A binder for this site on the CHRD domain-containing protein from Devosia sp. faces a surface of mixed chemistry. Its strands and loops place aliphatic side chains and prolines, which favor burial, among histidines, aspartates and a lysine, whose polar groups are costly to remove from water without a new partner. The candidate examined here is a three-helix minibinder of 65 residues.

Target sequence: MTRTLLAATAVLAFSAVPALAETLKFSADLKGASEVPPTNSAGTGKLEATLDTDSKVFTWTVTYEGLSGDAIGAHFHAGAKGAAGDVVVPIPDPLASPINGNAKLTDDQITQLKGGGWYLNIHTAKFPDGEIRGQVMAAAM

Starting binder sequence: SIYDYIREMSEREAEHLIEYLERELREIARRGGDSPASRARADRIRRVLRALRRRLRELRARRAQ

The predicted pose of the binder on its target:
């Protein structure tokens, strides 16, 4: 008499959460005290930006007022608060407020951006190294 | 305008702004530099650099007197 042992195999169903296209929001407050070296600028600025996680397009609006003169350059840089870093995304002309633009990001750039590793600054003739600066941070939900 | 600022700037300020703008041109070239926007920005920078270099020569000539 052969005894047959029935083994019940539990199949774990992996629930695949659908990948959702997201629009991630970012902001920065630009001020002279945040520059390296700090400036005594009366200027202020604000970044409002979005990242579409499907297209990888980063879209920005920068407003500013009270600069010492015309903006002559603006860039996103890779760098922690208080550090100087390389240009990651240059902002093309025109640089009059409001500045609008977009760029497609690489996966490494998205990782840096989401990690708070980018800053935005604006250069003027009086402050060629930068007049106002702000760290780019995920906006609160 | 920036040209108004150039008329009143010191020798040291002119040298510093020149260094920044030359870096900006190198960065445009490093990134390929061939879009209409990149060419327009490079052309604007070159115009400002010409004005700055002229200003710097004037300031240096006055110092030698």
């Amino acid at each position: 008499m052969t005894r047959t042992l029935l083994a019940a195999t539990a199949v774990l169903a992996f629930s695949a959460v659908p990948a959702l296209a997201e629009t991630l929001k970012f902001s920065a407050d630009l001020k002279g005290a945040s520059e390296v070296p700090p400036t005594n600028s009366a200027g202020t600025g604000k970044l409002e930006a979005t990242l579409d996680t499907d297209s990888k397009v980063f879209t920005w609006t920068v407003t500013y007022e009270g600069l010492s003169g015309d903006a002559i350059g603006a860039h996103f840089h890779a760098g922690a608060k208080g550090a100087a870093g390389d240009v990651v995304v240059p902002i093309p002309d025109p640089l009059a407020s409001p500045i609008n633009g977009n760029a497609k990001l690489t996966d490494d750039q998205i990782t840096q951006l989401k990690g708070g590793g980018w800053y935005l600054n604006i250069h003027t003739a009086k402050f060629p190294d930068g007049e106002i600066r702000g760290q780019v941070m995920a906006a609160a939900m | 305008s920036i040209y108004d600022y150039i008329r009143e700037m010191s020798e040291r300020e002119a040298e510093h702004l020149i260094e920044y703008l030359e870096r900006e041109l190198r960065e445009i070239a490093r990134r390929g530099g061939d879009s209409p926007a990149s060419r327009a920005r490079a052309d604007r920078i070159r115009r400002v650099l010409r004005a700055l270099r002229r200003r710097l020569r004037e300031l240096r000539a006055r110092r030698a007197q």

All structures and effects on binding described below are computed rather than measured. In each round, a script mutates the parent sequence, meaning the best design found up to that point.

The first round tests Y20A. In the second helix of the binder, Y20 rests against target residues I72, H75, H123 and P128. The model's output for Y20A is severely impaired binding, and the parent sequence is kept. The variant cannot be placed on the target with confidence, so its contacts are unknown. A methyl group presumably cannot replace a ring broad enough to span an isoleucine, a proline and two histidines.

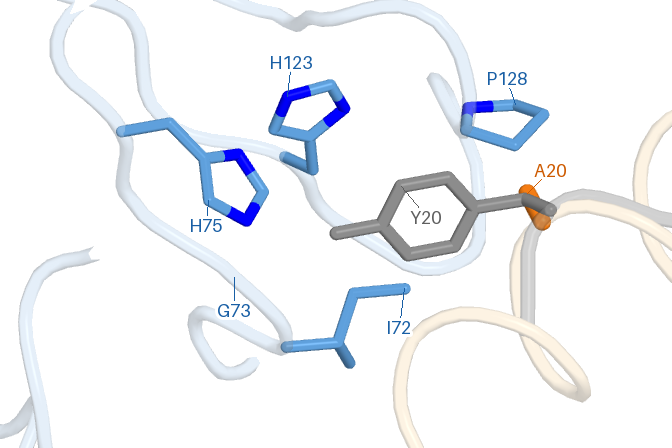
Close-up of Y20A, with the old side chain in gray, the new one in orange, and target residues I72, G73, H75, H123 and P128 in blue. These views use one predicted model apiece and draw its polar contacts as dashes; a bond that most other predictions lack is treated as absent in the text.

Round two, Y20L/L21A, replaces the same tyrosine with leucine and shortens its neighbor L21, which only grazes target I72. The predicted effect is to weaken binding greatly, and the pair is discarded. No reliable pose emerges. Leucine may be a poor substitute for a flat aromatic ring, although its effect cannot be separated from that of L21A.

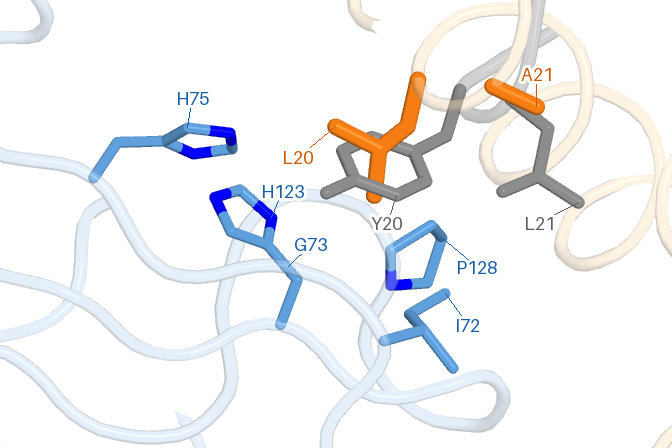
Y20L/L21A beside target residues I72, G73, H75, H123 and P128.

Round three introduces R44L in the third helix, where binder R44 forms a salt bridge with target D93. The variant is predicted to be a much worse binder than the parent sequence and is dropped. Its position on the target is uncertain. Leucine offers a carboxylate neither charge nor hydrogen bonds, which suggests that the ion pair helps to secure this helix.

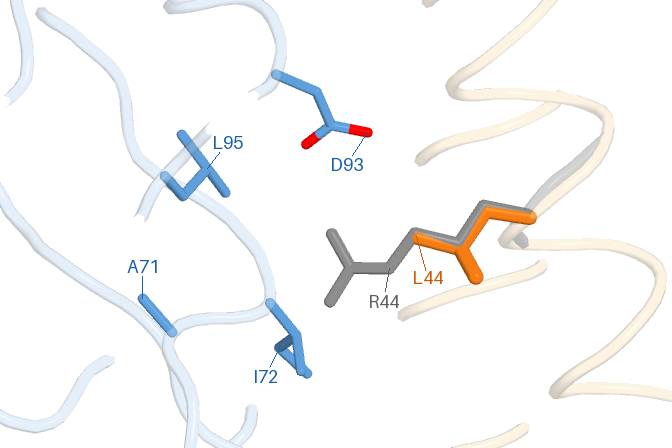
R44L laid onto the earlier design's pose, with target residues A71, I72, D93 and L95.

Round four makes R31Y/S38A. Binder R31 hydrogen-bonds to the backbone of target V87 and V88 and leans on P90, while binder S38 has no persistent target contact. Put simply, the pair is expected to make the binder stick far more tightly, and it becomes part of the parent sequence. Neither Y31 nor A38 touches the target steadily in this model, so the contacts do not explain the gain. Alanine generally favors a helix more than serine does, but neither mutation can be credited alone.

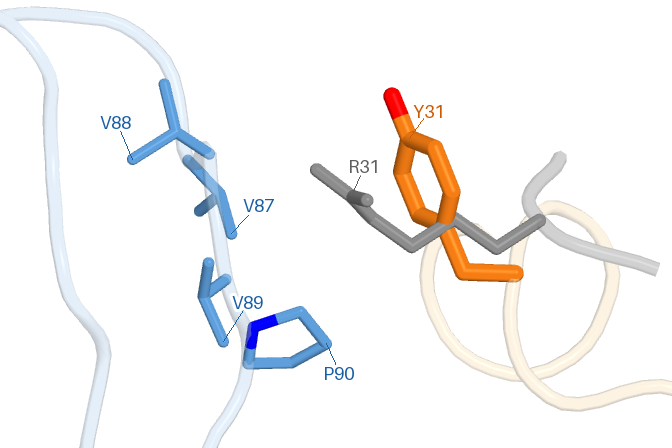
R31Y with target residues V87, V88, V89 and P90.

In round five the change is L21M/E24P, affecting the leucine that brushes target I72 and a glutamate that hydrogen-bonds to target H75. The computed hold on the target is far looser, and the parent sequence stands. The model settles on no dependable arrangement. Proline lacks an amide hydrogen and could distort the second helix, though the methionine may also contribute.

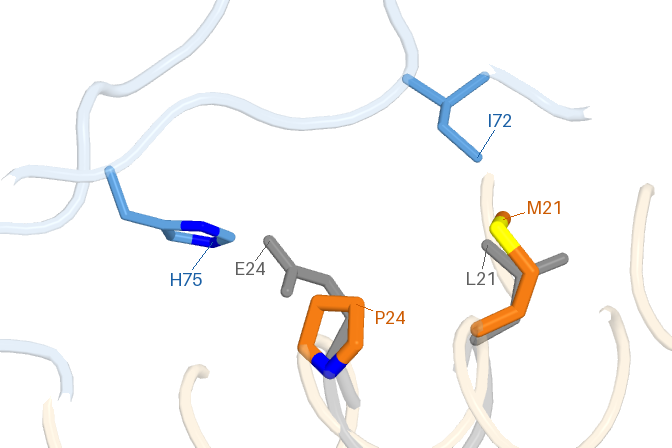
L21M/E24P laid onto the earlier design's pose, with target residues I72 and H75.

Round six tests Y5D/E24H. Binder Y5, in the first helix, lies against target A125 and K126, and E24 still bonds to target H75. The model reports greatly impaired binding, so neither mutation is retained. There is no trustworthy pose to inspect. The pair removes an aromatic contact and alters a hydrogen-bonding partner at once, leaving the cause unresolved.

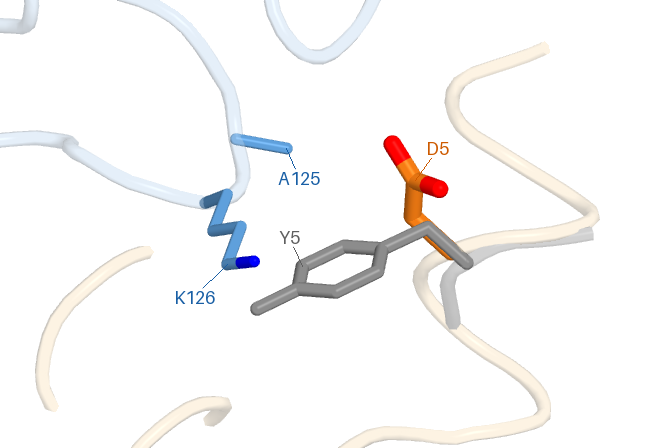
Y5D with target residues A125 and K126.

Round seven, Y5V/Y20R, replaces both the tyrosine beside target A125 and K126 and the one covering I72, H75, H123 and P128. Together the mutations are computed to weaken binding sharply, and they are set aside. The binding geometry is again undetermined. The result is consistent with a need for the ring at binder position 20, for which a flexible, charged arginine would be a poor match, but Y5V may share responsibility.

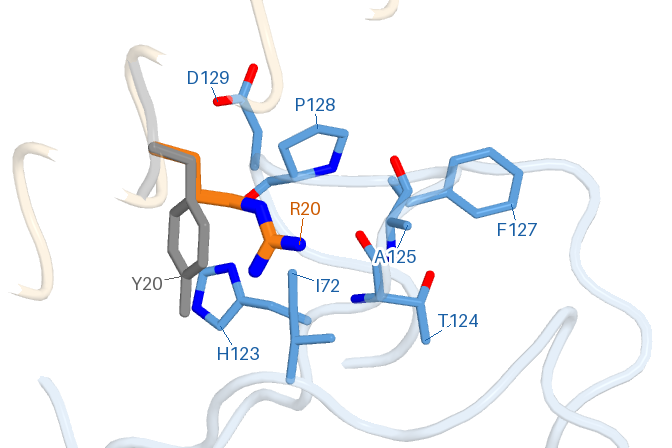
Y20R laid onto the earlier design's pose, with target residues including I72, H123, P128 and D129.

Round eight makes Y5E alone, again removing the ring that meets target A125 and K126. The variant is predicted to be about as good a binder as the parent sequence, which remains in place. E5 hydrogen-bonds to the backbone of target D70, although this brings two negative charges close together. Binder I2 also gains a backbone hydrogen bond with D70 and loses its contact with target A125. These gains and losses may roughly cancel. The ring at position 5 thus appears dispensable, and its removal alone is unlikely to explain the previous two results.

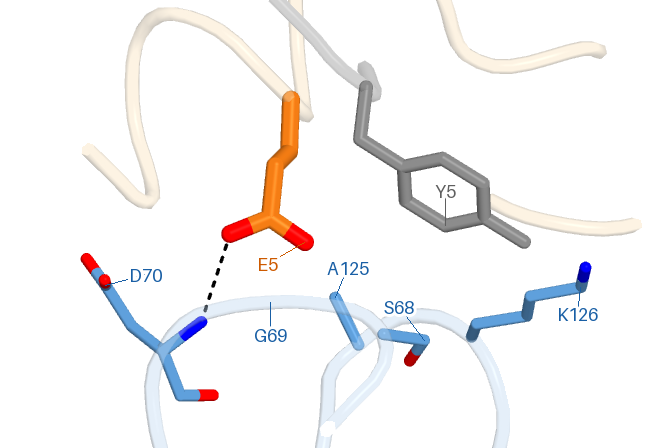
Y5E with target residues S68, G69, D70, A125 and K126.

Round nine repeats Y20A, now alongside Y31 and A38, removing the ring from target I72, H75, H123 and P128. In short, the binder is expected to stick far less tightly, and the tyrosine stays. The variant has no well-defined pose. The gain from round four apparently cannot compensate for the loss of this packing.

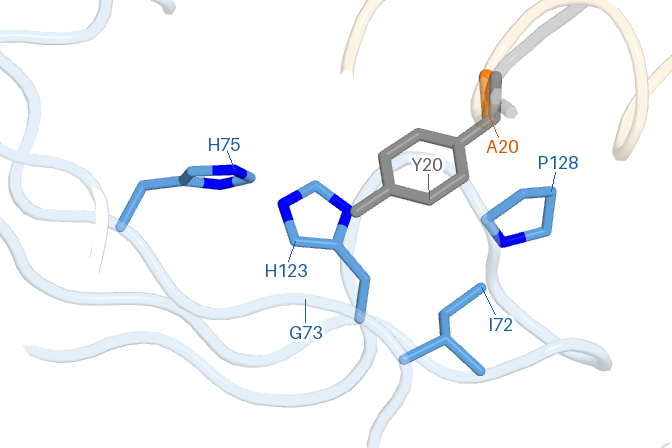
Y20A among target residues I72, G73, H75, H123 and P128.

In round ten the change is A61R, near the end of the third helix, where the alanine has no lasting target contact. The modelled hold is neither appreciably tighter nor looser, and the mutation is not adopted. R61 likewise finds no steady partner on the target, so the added charge probably lies too far away to matter.

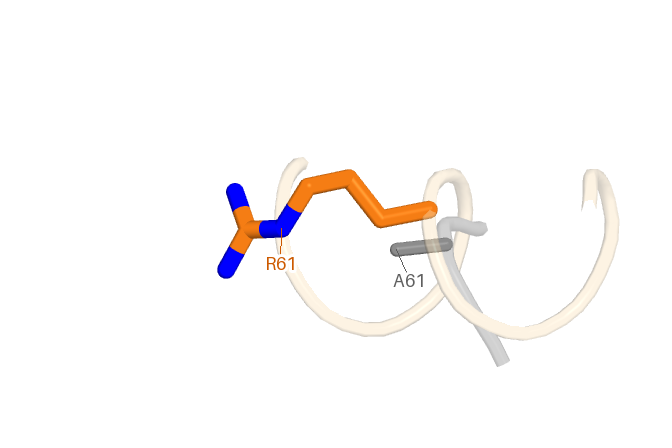
A61R, with no target residue close enough to be drawn.

Round eleven tests L17F. Binder L17 sits one helical turn from Y20 and contacts target A125 and P128. The model's verdict is strongly impaired binding, and leucine is retained. F17 keeps A125 but touches target I72 in place of P128, while binder Y5 gains a hydrogen bond to the backbone of target S68. The larger, rigid ring plausibly shifts the fit against this loop, so hydrophobic character alone seems insufficient here.

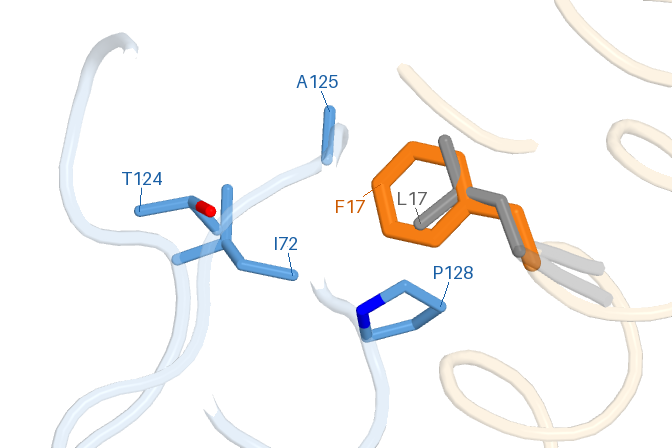
L17F with target residues I72, T124, A125 and P128.

Round twelve, E24S, shortens the binder side chain that hydrogen-bonds to target H75 and removes its charge. Its predicted effect is to strengthen binding, and the variant becomes the parent sequence. S24 makes no steady target contact, but binder E27 now packs against target P90 and, in this design, also hydrogen-bonds to H75. A small residue may give E27 room to settle, or relieve repulsion between neighboring glutamates. The earlier losses with proline and histidine at position 24 therefore probably reflect those particular residues or their accompanying mutations more than the missing glutamate.

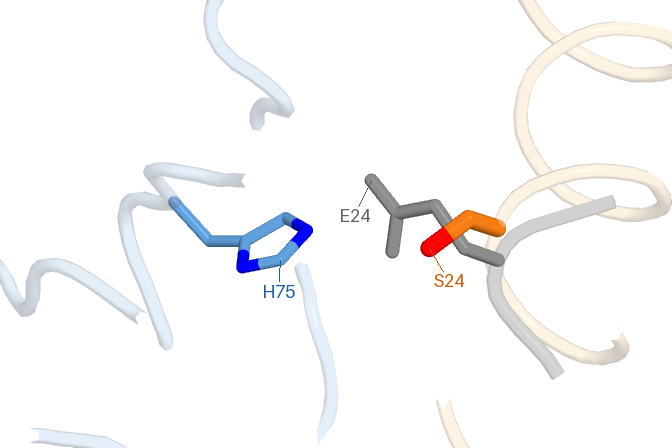
E24S with target residue H75.

Round thirteen makes A37G/R62E at two positions in the third helix, neither of which consistently touches the target. The variant is computed to be a worse binder than the parent sequence and is not kept. G37 forms a backbone-to-backbone hydrogen bond with target D93, and E62 has no steady target contact. Meanwhile binder E27 loses target H75 and P90 and rests against V87. Glycine may loosen the helix and shift the interface at a cost exceeding the value of the new bond, although it is not tested alone.

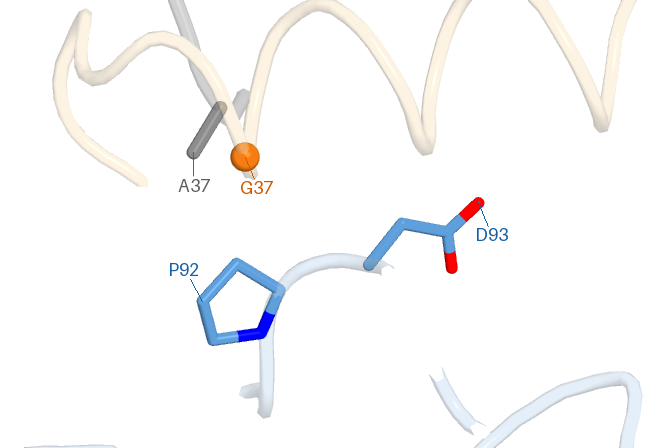
A37G, with the old binder laid onto the new pose, beside target residues P92 and D93.

Round fourteen tests S10D/R62E. Binder S10 lies in a loop and, like R62, has no stable target contact. In plain terms, the binder is expected to stick about as tightly as before, and the parent sequence is unchanged. Neither new carboxylate engages the target steadily. The tolerance of R62E here makes A37G the likelier cause of the preceding loss.

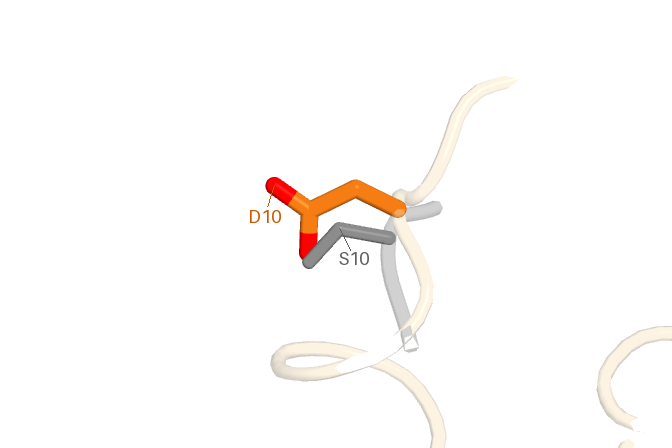
S10D, with no target residue near enough to be shown.

In round fifteen the change is Y20A once more, in the parent sequence carrying S24, where the ring still meets target I72, H75, H123 and P128. The predicted hold is far looser, and the mutation is rejected. Once again no credible placement is found. The same result in three backgrounds strengthens the inference that this tyrosine anchors the interface.

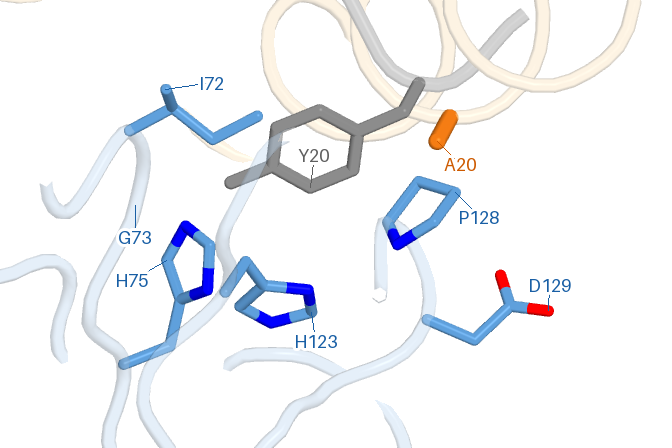
Y20A with target residues I72, G73, H75, H123, P128 and D129.

Round sixteen, L17A, truncates the binder leucine that lies against target A125 and P128. The model returns severely impaired binding, and the parent sequence is kept. The pose is too uncertain to assign contacts, but alanine is probably too short to reach across this patch. Taken with L17F, the result suggests that the position is sensitive to both size and shape.

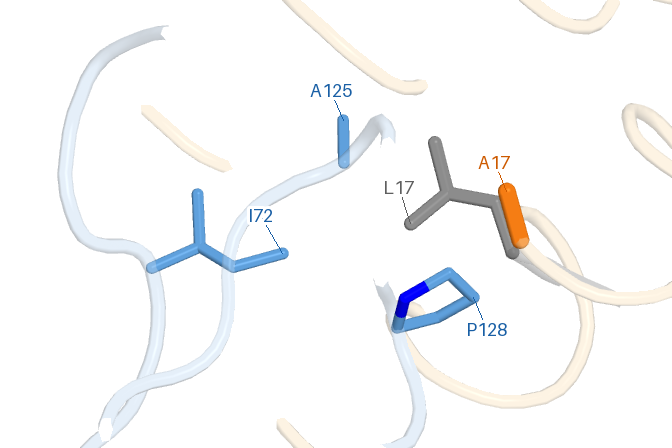
L17A with target residues I72, A125 and P128.

The best design overall is R31Y/S38A/E24S, which is predicted to bind far better than the starting sequence. Its interface is modelled with confidence, and here Y31 does rest against target P90. The initial salt bridge between binder R23 and target D129 no longer appears.

Final binder sequence: SIYDYIREMSEREAEHLIEYLERSLREIARYGGDSPAARARADRIRRVLRALRRRLRELRARRAQ

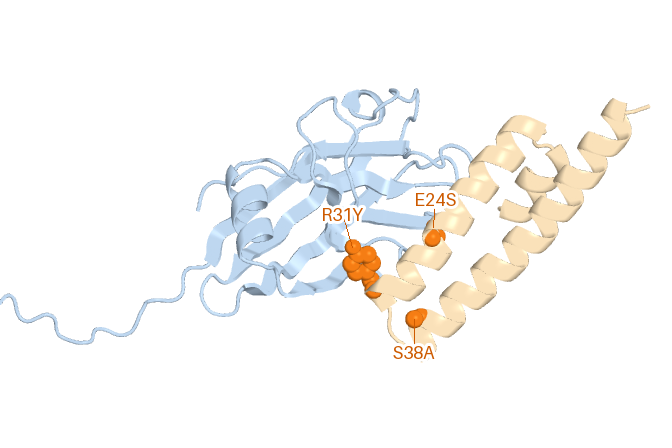
The whole final complex, with the target in pale blue, the binder in pale orange, and side chains that differ from the start as orange spheres.

For this target, the predictions favor a closely fitted hydrophobic center flanked by polar contacts. The center calls for tyrosine at binder position 20, over target I72, H75, H123 and P128, and a medium-sized aliphatic residue, leucine, at position 17 against A125 and P128. Target D93 is best met with positive charge, supplied by binder R44 and R41, of which only R44 is tested. Binder H16, at target P128 and D129, and binder E27, at target H75 and P90, add contacts whose importance is inferred from structure alone. The predictions also favor a small serine at position 24 and the combination of Y31 with A38, while positions 5, 10, 61 and 62 tolerate at least some change. They argue against replacing Y20, enlarging or truncating L17, or making R44 hydrophobic and, less certainly, against placing proline or glycine in the helices that face the target.